Side-chain preferences of a nanobody against an anti-sigma factor antagonist

A serine at the start of a helix, with its backbone open to hydrogen bonding, marks the site studied here on an anti-sigma factor antagonist from Campylobacterota. The surface beside it is largely helical and rich in leucine and isoleucine, with glutamine and lysine among its polar residues. The binder was a nanobody (VHH) of 116 residues. All structures and binding outcomes below came from computational prediction, and none was measured.

Target sequence: MSISTTDLKKSKKITLLVQKFDVSNMQEIKQKINKEIKSKNSDIVIDLSFVSFLDSSGLSVLIATFKQLNAKKKKLQLCGLQEQPLELLKITQLHKIFTVINDCNSVQ

Starting nanobody sequence: QVQLVESGGGLVQPRGSLRLSCAASGFTGDPLSMSWYRQAPGKEREMVSTIIEEIDFTNYSDSVKGRFTISRDNAKNTVYLHMNSLKPEDTAVYYCNALRGSLRPWGQGTQVTVSS

Modelled complex:
Amino acid sequence: MSISTTDLKKSKKITLLVQKFDVSNMQEIKQKINKEIKSKNSDIVIDLSFVSFLDSSGLSVLIATFKQLNAKKKKLQLCGLQEQPLELLKITQLHKIFTVINDCNSVQ
Amino acid sequence: QVQLVESGGGLVQPRGSLRLSCAASGFTGDPLSMSWYRQAPGKEREMVSTIIEEIDFTNYSDSVKGRFTISRDNAKNTVYLHMNSLKPEDTAVYYCNALRGSLRPWGQGTQVTVSS
């Protein structure tokens, strides 16, 4: 199982149950995220607390999710970023686009 | 093998313009992002501009906003930095950088010198 979902008060939280989010699993995770977005019209929080490694393939899934939610006028938040995934966001300047929440328990 | 080749640097008068080019080759797919950095003598390398074309995202350091423009030509796999209203403090070696997979290659750099 590569994701789990939690319905929150204002959003749906999708937790990535992988240690590495990269080319090896990005298609599976992308398909599961797309299914969750289609099944509900809500803001999305992606919980990356278990993800210790992120590459540009995994990042492209987050970008695609952002685009899809923007088209539905819904928001994307990221929480639980570890050191390496956060550094990748900074290198790409995506930390200026993505809303990053430090504490996944503080999302609504 | 992956290569980034910068060109277009040179000597320019204040308030002048230059266009830098960065040609990318050897990638097994399009880079997610391409960026320009610069390094003046005795200073650390700093971000100048980044483009992620898939989401129409461009970003600039505060020191170049309104004067520099980043753009990408996907047909040529080339990114450009259009530099206008150049100042002596823009004098630096300008480097191109790309992100593809876990690879983050750098070009060799091109010198931009704005006369004082």

Nanobody residues are numbered sequentially along the chain. In the starting model, binder Leu32 in CDR1 lay against target Ser56, Leu59 and Ile63. CDR2 covered target Ile63, Lys67, Gln93, Leu94, Lys96 and Ile97, while CDR3 reached target Ser56, Leu88 and Ile91. All substitutions were in the binder. Each design was built on and compared with the template, meaning the best design up to that point.

(1) The Ser33→Arg/Asn59→Gln variant was predicted to bind the target far worse and was dropped. In the template, Ser33 in CDR1 grazed target Thr92, and Asn59 in CDR2 hydrogen-bonded to target Gln93 and rested against Lys96. The variant could not be placed reliably. Arginine may have crowded the interface, or the longer glutamine may have misplaced the hydrogen bond, but the two effects could not be separated.

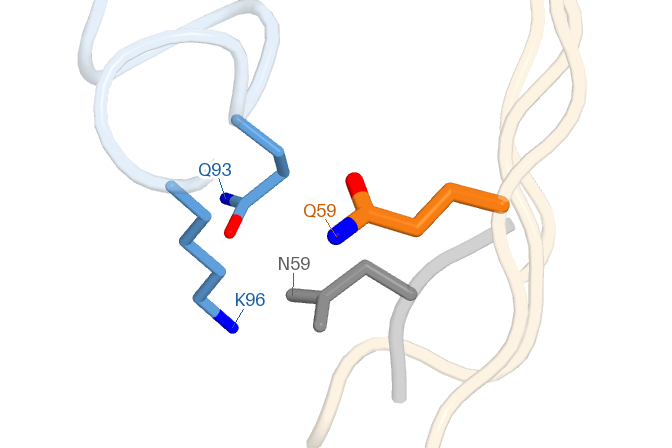
Asn59→Gln beside target Gln93 and Lys96, with the old side chain in gray, the new one in orange and target residues in blue. The close-ups each come from a single predicted structure, whose polar contacts are dashed; only those that persist from model to model count as bonds in the text.

(2) For predicted binding, Leu99→Met was harmful, and the template was kept. Leu99 in CDR3 sat against target Ser56 and Leu88. Methionine preserved these contacts and reached target Thr92, but binder Thr50 lost its contact with target Gln93. The compact, branched leucine may have suited this spot better than a longer, more flexible chain.

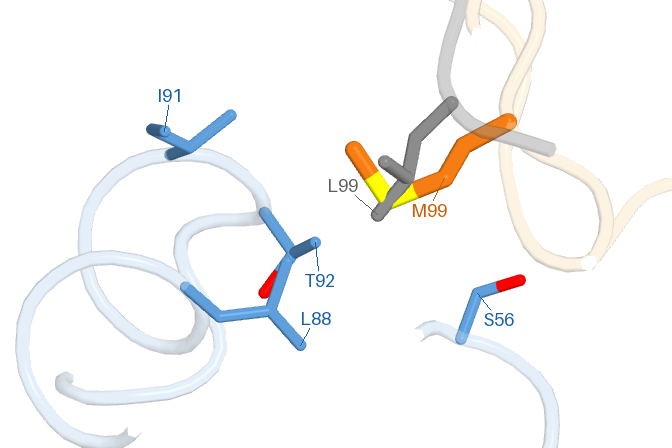
Leu99→Met with target Ser56, Leu88, Ile91 and Thr92.

(3) When Ile55→Val was tried, modelled binding dropped, and the substitution was discarded. Both side chains lay against target Ile63 and Lys67 from CDR2, so the contacts did not explain the loss. Valine may have offered less nonpolar surface while restricting the backbone much as isoleucine does.

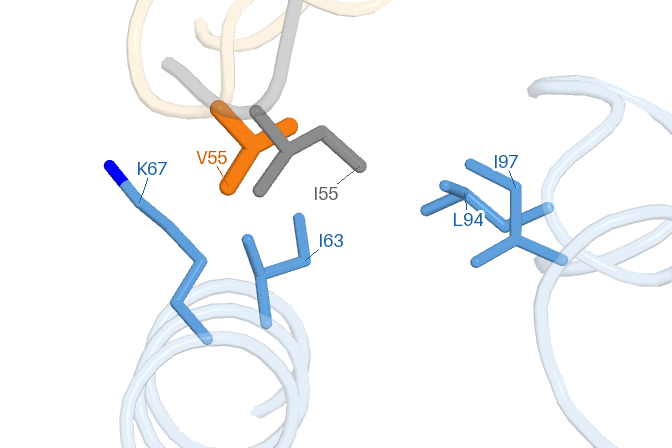
Ile55→Val with target Ile63, Lys67, Leu94 and Ile97.

(4) Glu54→Val/Gly101→His was expected to lower affinity sharply and was not retained. Glu54 in CDR2 had rested on target Ile63, with a backbone hydrogen bond to Lys67. Gly101 in CDR3 had used its backbone to hydrogen-bond with target Ser56, including a direct link between the two main chains. The variant gave no dependable complex. Such a close approach plausibly left no room for a histidine ring, although valine may also have contributed.

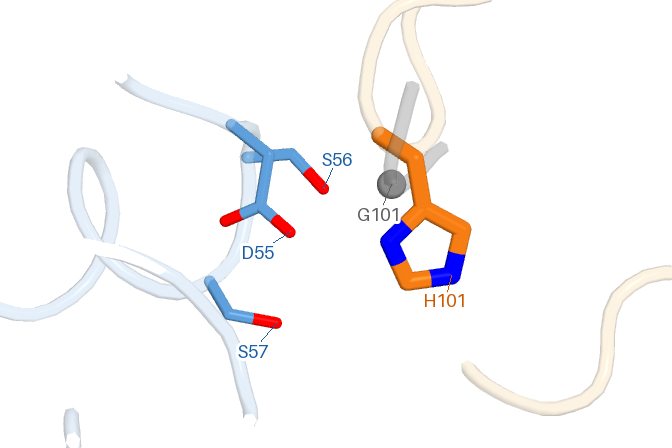
Gly101→His with target Asp55, Ser56 and Ser57.

(5) In silico, the affinity of the Thr50→Ile variant improved, and it became the template. Thr50 in CDR2 had contacted target Gln93, whereas isoleucine lay against both Thr92 and Gln93. Binder Asn59 lost its packing against target Lys96. Isoleucine keeps the branching of threonine but replaces the hydroxyl with hydrocarbon, which probably covered the nonpolar parts of these target residues better.

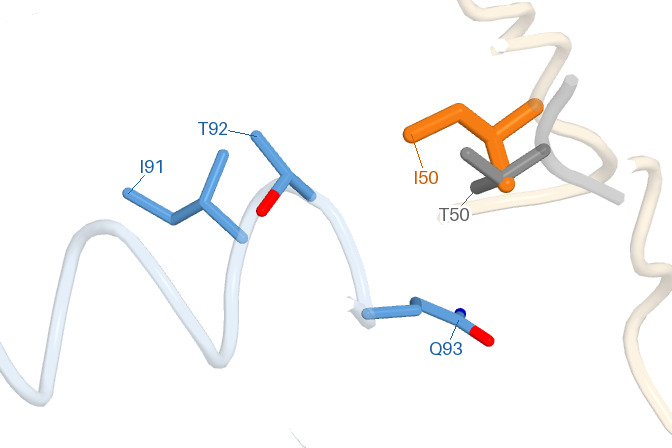
Thr50→Ile with target Ile91, Thr92 and Gln93.

(6) With Ser102→Tyr, the modelled binder appeared to bind about as tightly as the template, which stayed in place. Ser102 in CDR3 had only brushed target Phe53 and Asp55, both in a loop. Tyrosine settled against Phe53. Aromatic rings often pair well, but this contact may have been too exposed to add much.

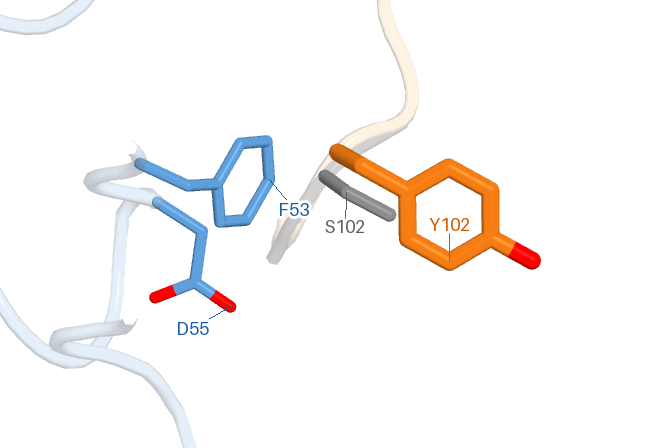
Ser102→Tyr with target Phe53 and Asp55.

(7) The Gly101→Met variant was predicted to bind far worse and was rejected. The backbone hydrogen bonds from Gly101 to target Ser56 gave way to a model with no reliable binding arrangement. This time the position was changed alone, so replacing glycine was enough to cause the loss. Together with design 4, this suggested that the CDR3 backbone needed either the small size of glycine or a conformation that glycine readily adopts.

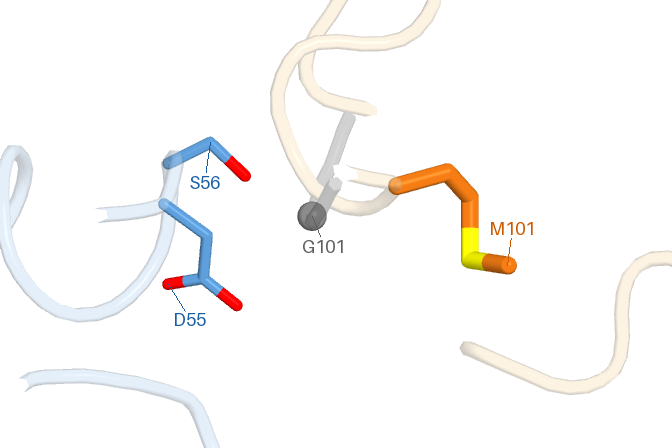
Gly101→Met with target Asp55 and Ser56.

(8) For predicted binding, Ile55→Gly/Ser102→Tyr was beneficial, and both substitutions entered the template. Ile55 had leaned on target Lys67, whereas glycine made no lasting target contact. Instead, binder Glu53 and Asp56, its acidic neighbours in CDR2, formed salt bridges with Lys67. Tyr102 again met target Phe53. Because tyrosine alone had been neutral, Gly55 was the likelier source of the gain, though it was not tested alone. Unlike valine, glycine may have freed the loop to turn its carboxylates toward the lysine.

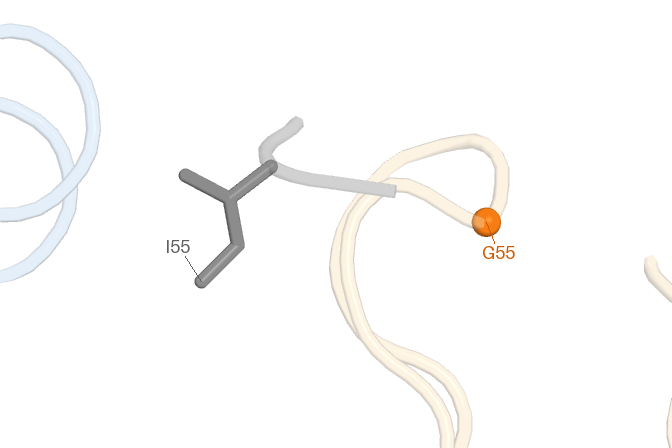
Ile55→Gly, with the previous binder superposed on the new pose and no target residue near enough to be drawn.

(9) When Phe57→Ser was tried, modelled binding fell, and phenylalanine was kept. In the template, this CDR2 ring lay against target Phe66, Leu94 and Ile97, a hydrophobic patch on the helices. Serine only skimmed Ile97. Binder Asn59 gained contact with target Gln93, but this apparently did not make up for uncovering the patch.

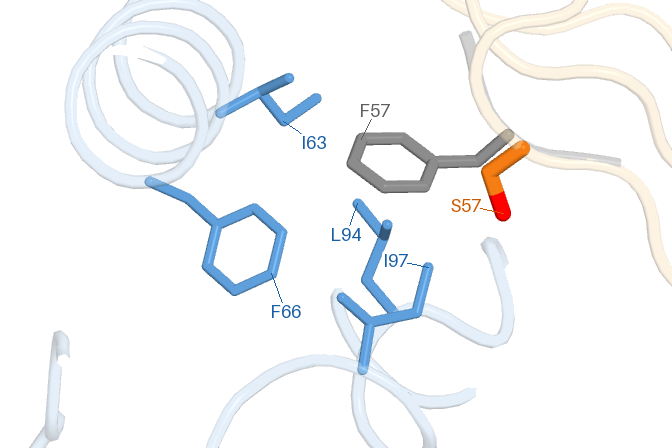
Phe57→Ser with target Ile63, Phe66, Leu94 and Ile97.

(10) Leu32→Phe was expected to leave affinity about the same and was not adopted. The ring kept the contacts of leucine with target Ser56, Leu59 and Ile63 and extended to Ser60 and Leu94. Meanwhile, binder Glu53 exchanged its salt bridge with target Lys67 for a hydrogen bond to Ser60. Broader packing and the lost charge pair may have offset each other.

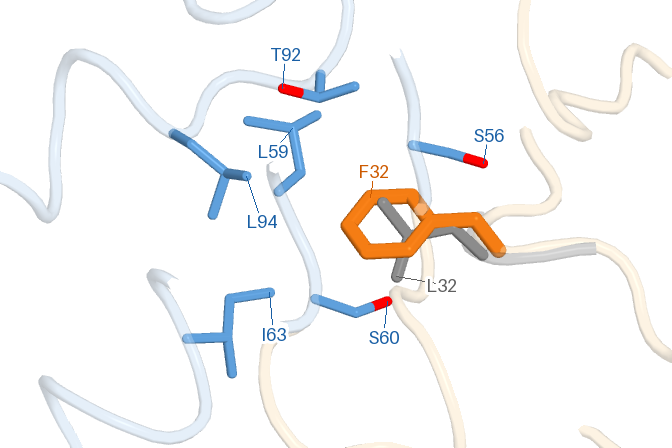
Leu32→Phe with target Ser56, Leu59, Ser60, Ile63, Thr92 and Leu94.

(11) In silico, the affinity of the Leu32→Phe/Tyr102→Ser variant was on par with that of the template, which remained unchanged. Phe32 spread over the same target residues as in design 10, and binder Glu53 again left target Lys67 for Ser60. Ser102 gave up the packing on target Phe53 and only glanced off it and Asp55. The similar outcomes of designs 10 and 11 supported the view that the ring at binder position 102 contributed little.

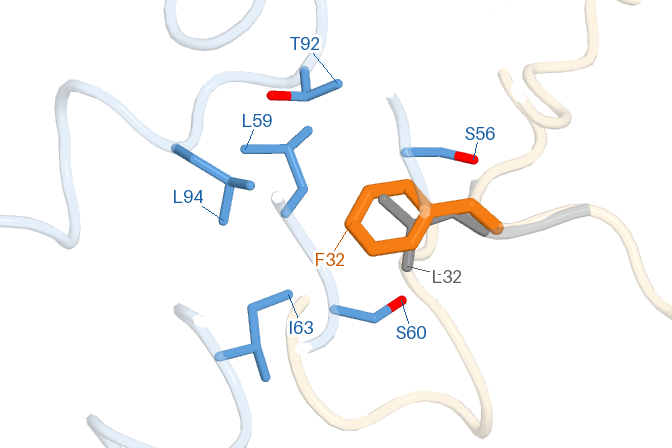
Leu32→Phe in the doubly substituted design, with target Ser56, Leu59, Ser60, Ile63, Thr92 and Leu94.

(12) With Leu32→Asn/Asn59→Leu, the modelled binder appeared to bind far less tightly, and the pair was discarded. Asn32 lost the contacts with target Leu59 and Ile63 and scarcely reached Ser56. Binder position 59, previously in light contact with target Gln93 and Lys96, now lay against Ile63, Phe66 and Ile97, and the nanobody shifted on the target. Binder Ile52, Leu99 and Leu103 gained contacts with target Ser60, Thr92 and Ile91, respectively. However, binder Ile50 left target Gln93, and the salt bridges to Lys67 disappeared. Moving a hydrophobic side chain from one position to the other may have encouraged the shift, but neither substitution was isolated.

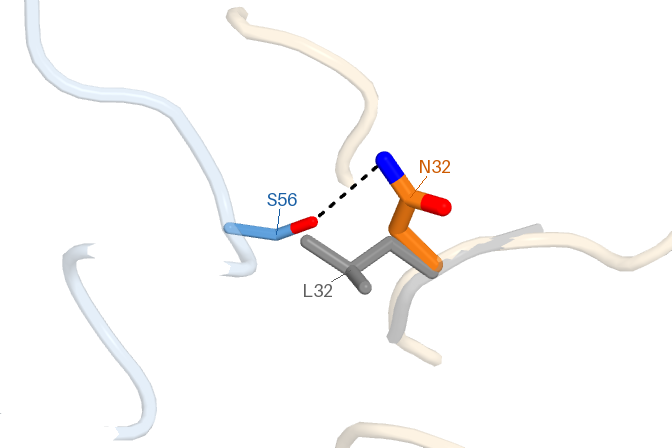
Leu32→Asn with target Ser56, the previous binder being superposed on the new pose.

(13) The Leu32→Ala/Ser33→Thr variant was predicted to bind far worse and was dropped. No trustworthy complex emerged, so its contacts could not be assessed. Alanine is probably too short to cover target Ser56, Leu59 and Ile63 as leucine did, and threonine added a branch where serine had just reached target Thr92. Either could have been responsible, since the other designs that shrank Leu32 or enlarged Ser33 also carried a second substitution.

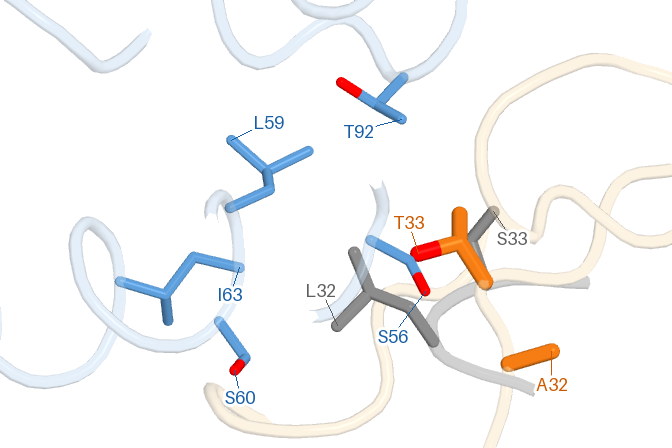
Leu32→Ala/Ser33→Thr with target Ser56, Leu59, Ser60, Ile63 and Thr92, the variant being superposed on the template's pose.

(14) For predicted binding, Phe57→Leu was harmful, and the template was retained. Leucine held on to target Ile97 but did not reach Phe66 or Leu94. With the serine result in design 9, this suggested that hydrophobicity alone was insufficient and that the reach and flat face of the ring mattered.

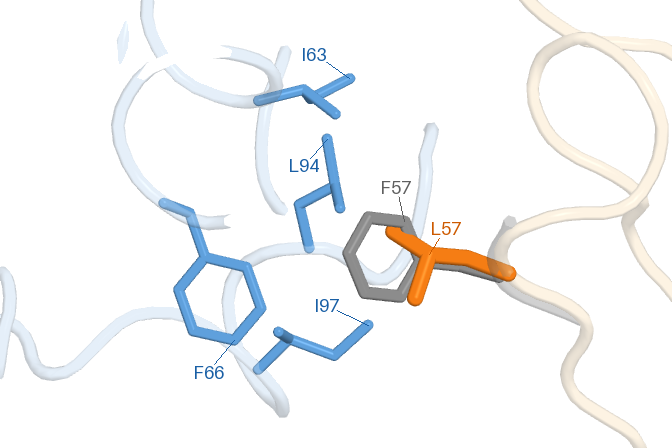
Phe57→Leu with target Ile63, Phe66, Leu94 and Ile97.

(15) When Glu53→Leu was tried, modelled binding weakened, and glutamate was kept. Leucine could not replace the salt bridge to target Lys67 and found no stable contact of its own. The bridge from binder Asp56 to Lys67 was lost as well. Glu53 may therefore have helped hold this part of CDR2 against the lysine, in addition to supplying a complementary charge.

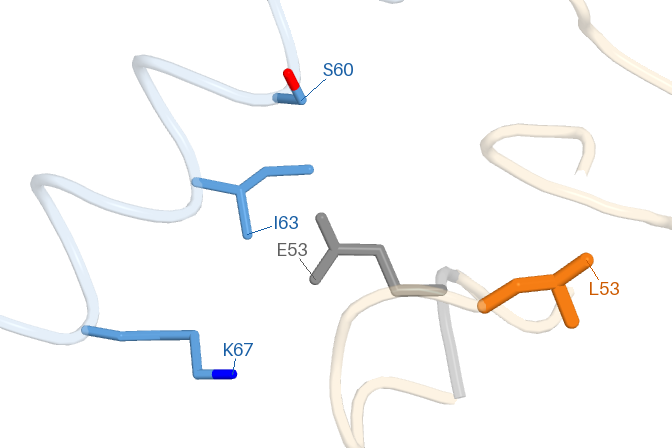
Glu53→Leu with target Ser60, Ile63 and Lys67.

(16) Asp56→Trp was expected to raise affinity, and the variant became the template. Binder Asp56 had contacted target Lys67 and formed a salt bridge with it. Tryptophan gave up that charge pair but stayed against Lys67 and spread across target Ile63, Phe66, Leu94 and Ile97. Burying this hydrophobic patch under the large indole ring probably outweighed the lost bridge, particularly as binder Glu53 still paired with the lysine.

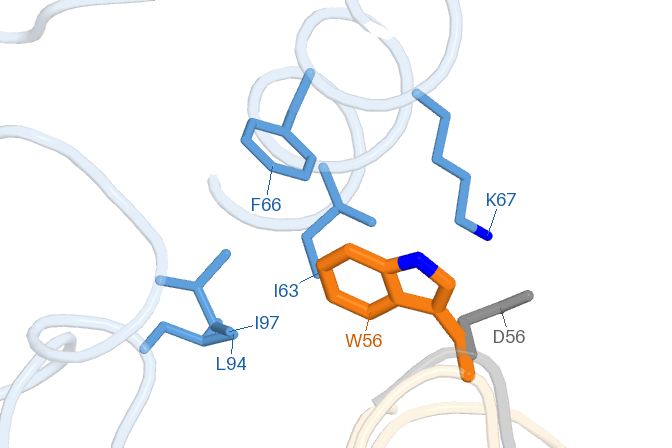
Asp56→Trp with target Ile63, Phe66, Lys67, Leu94 and Ile97.

(17) In silico, the affinity of the Leu32→Trp variant declined, and leucine was retained. Trp32 kept the contacts with target Ser56, Leu59 and Ile63, reached Thr92 and hydrogen-bonded to Ser60. Binder Trp56, however, lost its contact with target Leu94, which binder Ile52 and Phe57 took up. Phenylalanine had been tolerated at position 32 in an earlier template, so the larger indole may have disturbed the neighbouring packing despite its added contacts.

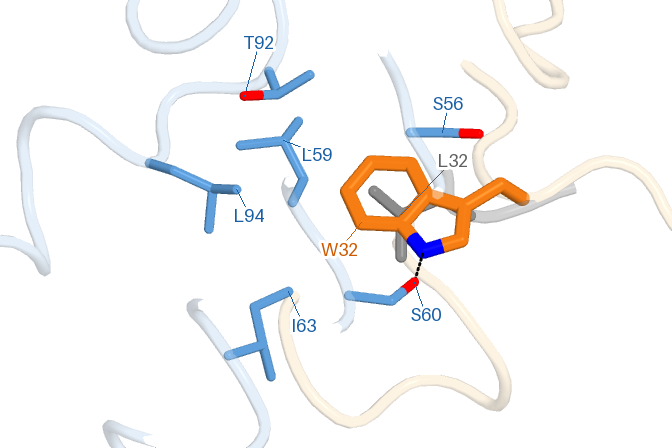
Leu32→Trp with target Ser56, Leu59, Ser60, Ile63, Thr92 and Leu94.

(18) With Tyr102→Phe, the modelled binder appeared to bind about as tightly, and the template was left as it was. Both rings rested on target Phe53. The tyrosine hydroxyl thus seemed dispensable, in keeping with the earlier indifference between serine and tyrosine at this position.

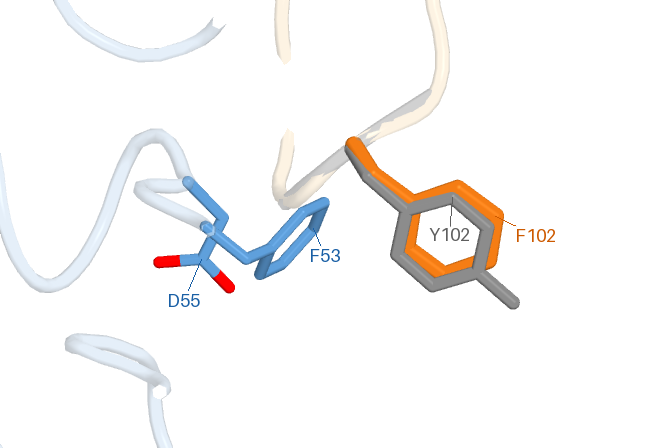
Tyr102→Phe with target Phe53 and Asp55.

Design 16 was the best overall, carrying Thr50→Ile/Ile55→Gly/Asp56→Trp/Ser102→Tyr. It was predicted to bind far better than the starting nanobody, and its interface was modelled with confidence.

Final nanobody sequence: QVQLVESGGGLVQPRGSLRLSCAASGFTGDPLSMSWYRQAPGKEREMVSIIIEEGWFTNYSDSVKGRFTISRDNAKNTVYLHMNSLKPEDTAVYYCNALRGYLRPWGQGTQVTVSS

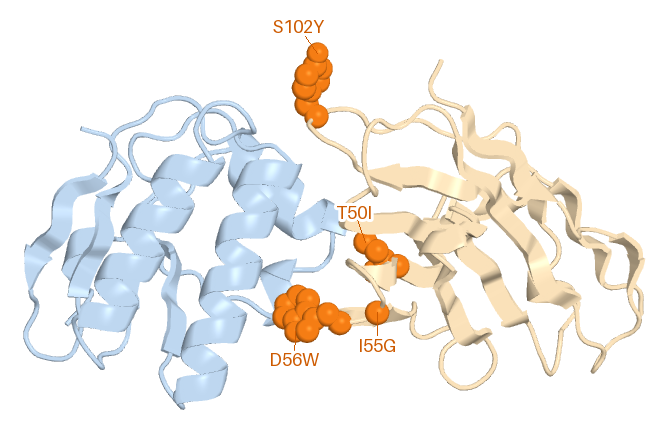
The whole final complex, with the target in pale blue, the binder in pale orange and the side chains that differ from the start as orange spheres.

The predictions favored broad aromatic cover of the target patch formed by Ile63, Phe66, Leu94 and Ile97. Binder Trp56 supplied it, with Phe57 alongside on target Gln93 and Ile97. Next to the patch, target Lys67 favored an acidic partner, binder Glu53, and glycine at binder position 55 probably helped the loop present it. At target Thr92 and Gln93, binder Ile50 was preferred to threonine, with Met47 and a hydrogen bond from Asn59 also engaging Gln93.

Around target Ser56, the models favored glycine at binder position 101 for backbone hydrogen bonding, leucine at 99 against target Leu88, and leucine or phenylalanine at 32 against target Leu59 and Ile63. Binder position 102 accepted serine, tyrosine or phenylalanine. The predictions argued against adding a side chain at binder position 101, shrinking Phe57, removing the charge of Glu53, or placing valine at 55, methionine at 99 or tryptophan at 32. Paired substitutions that shrank Leu32, enlarged Ser33 or replaced Asn59 were also disfavored, although their individual effects remained unresolved.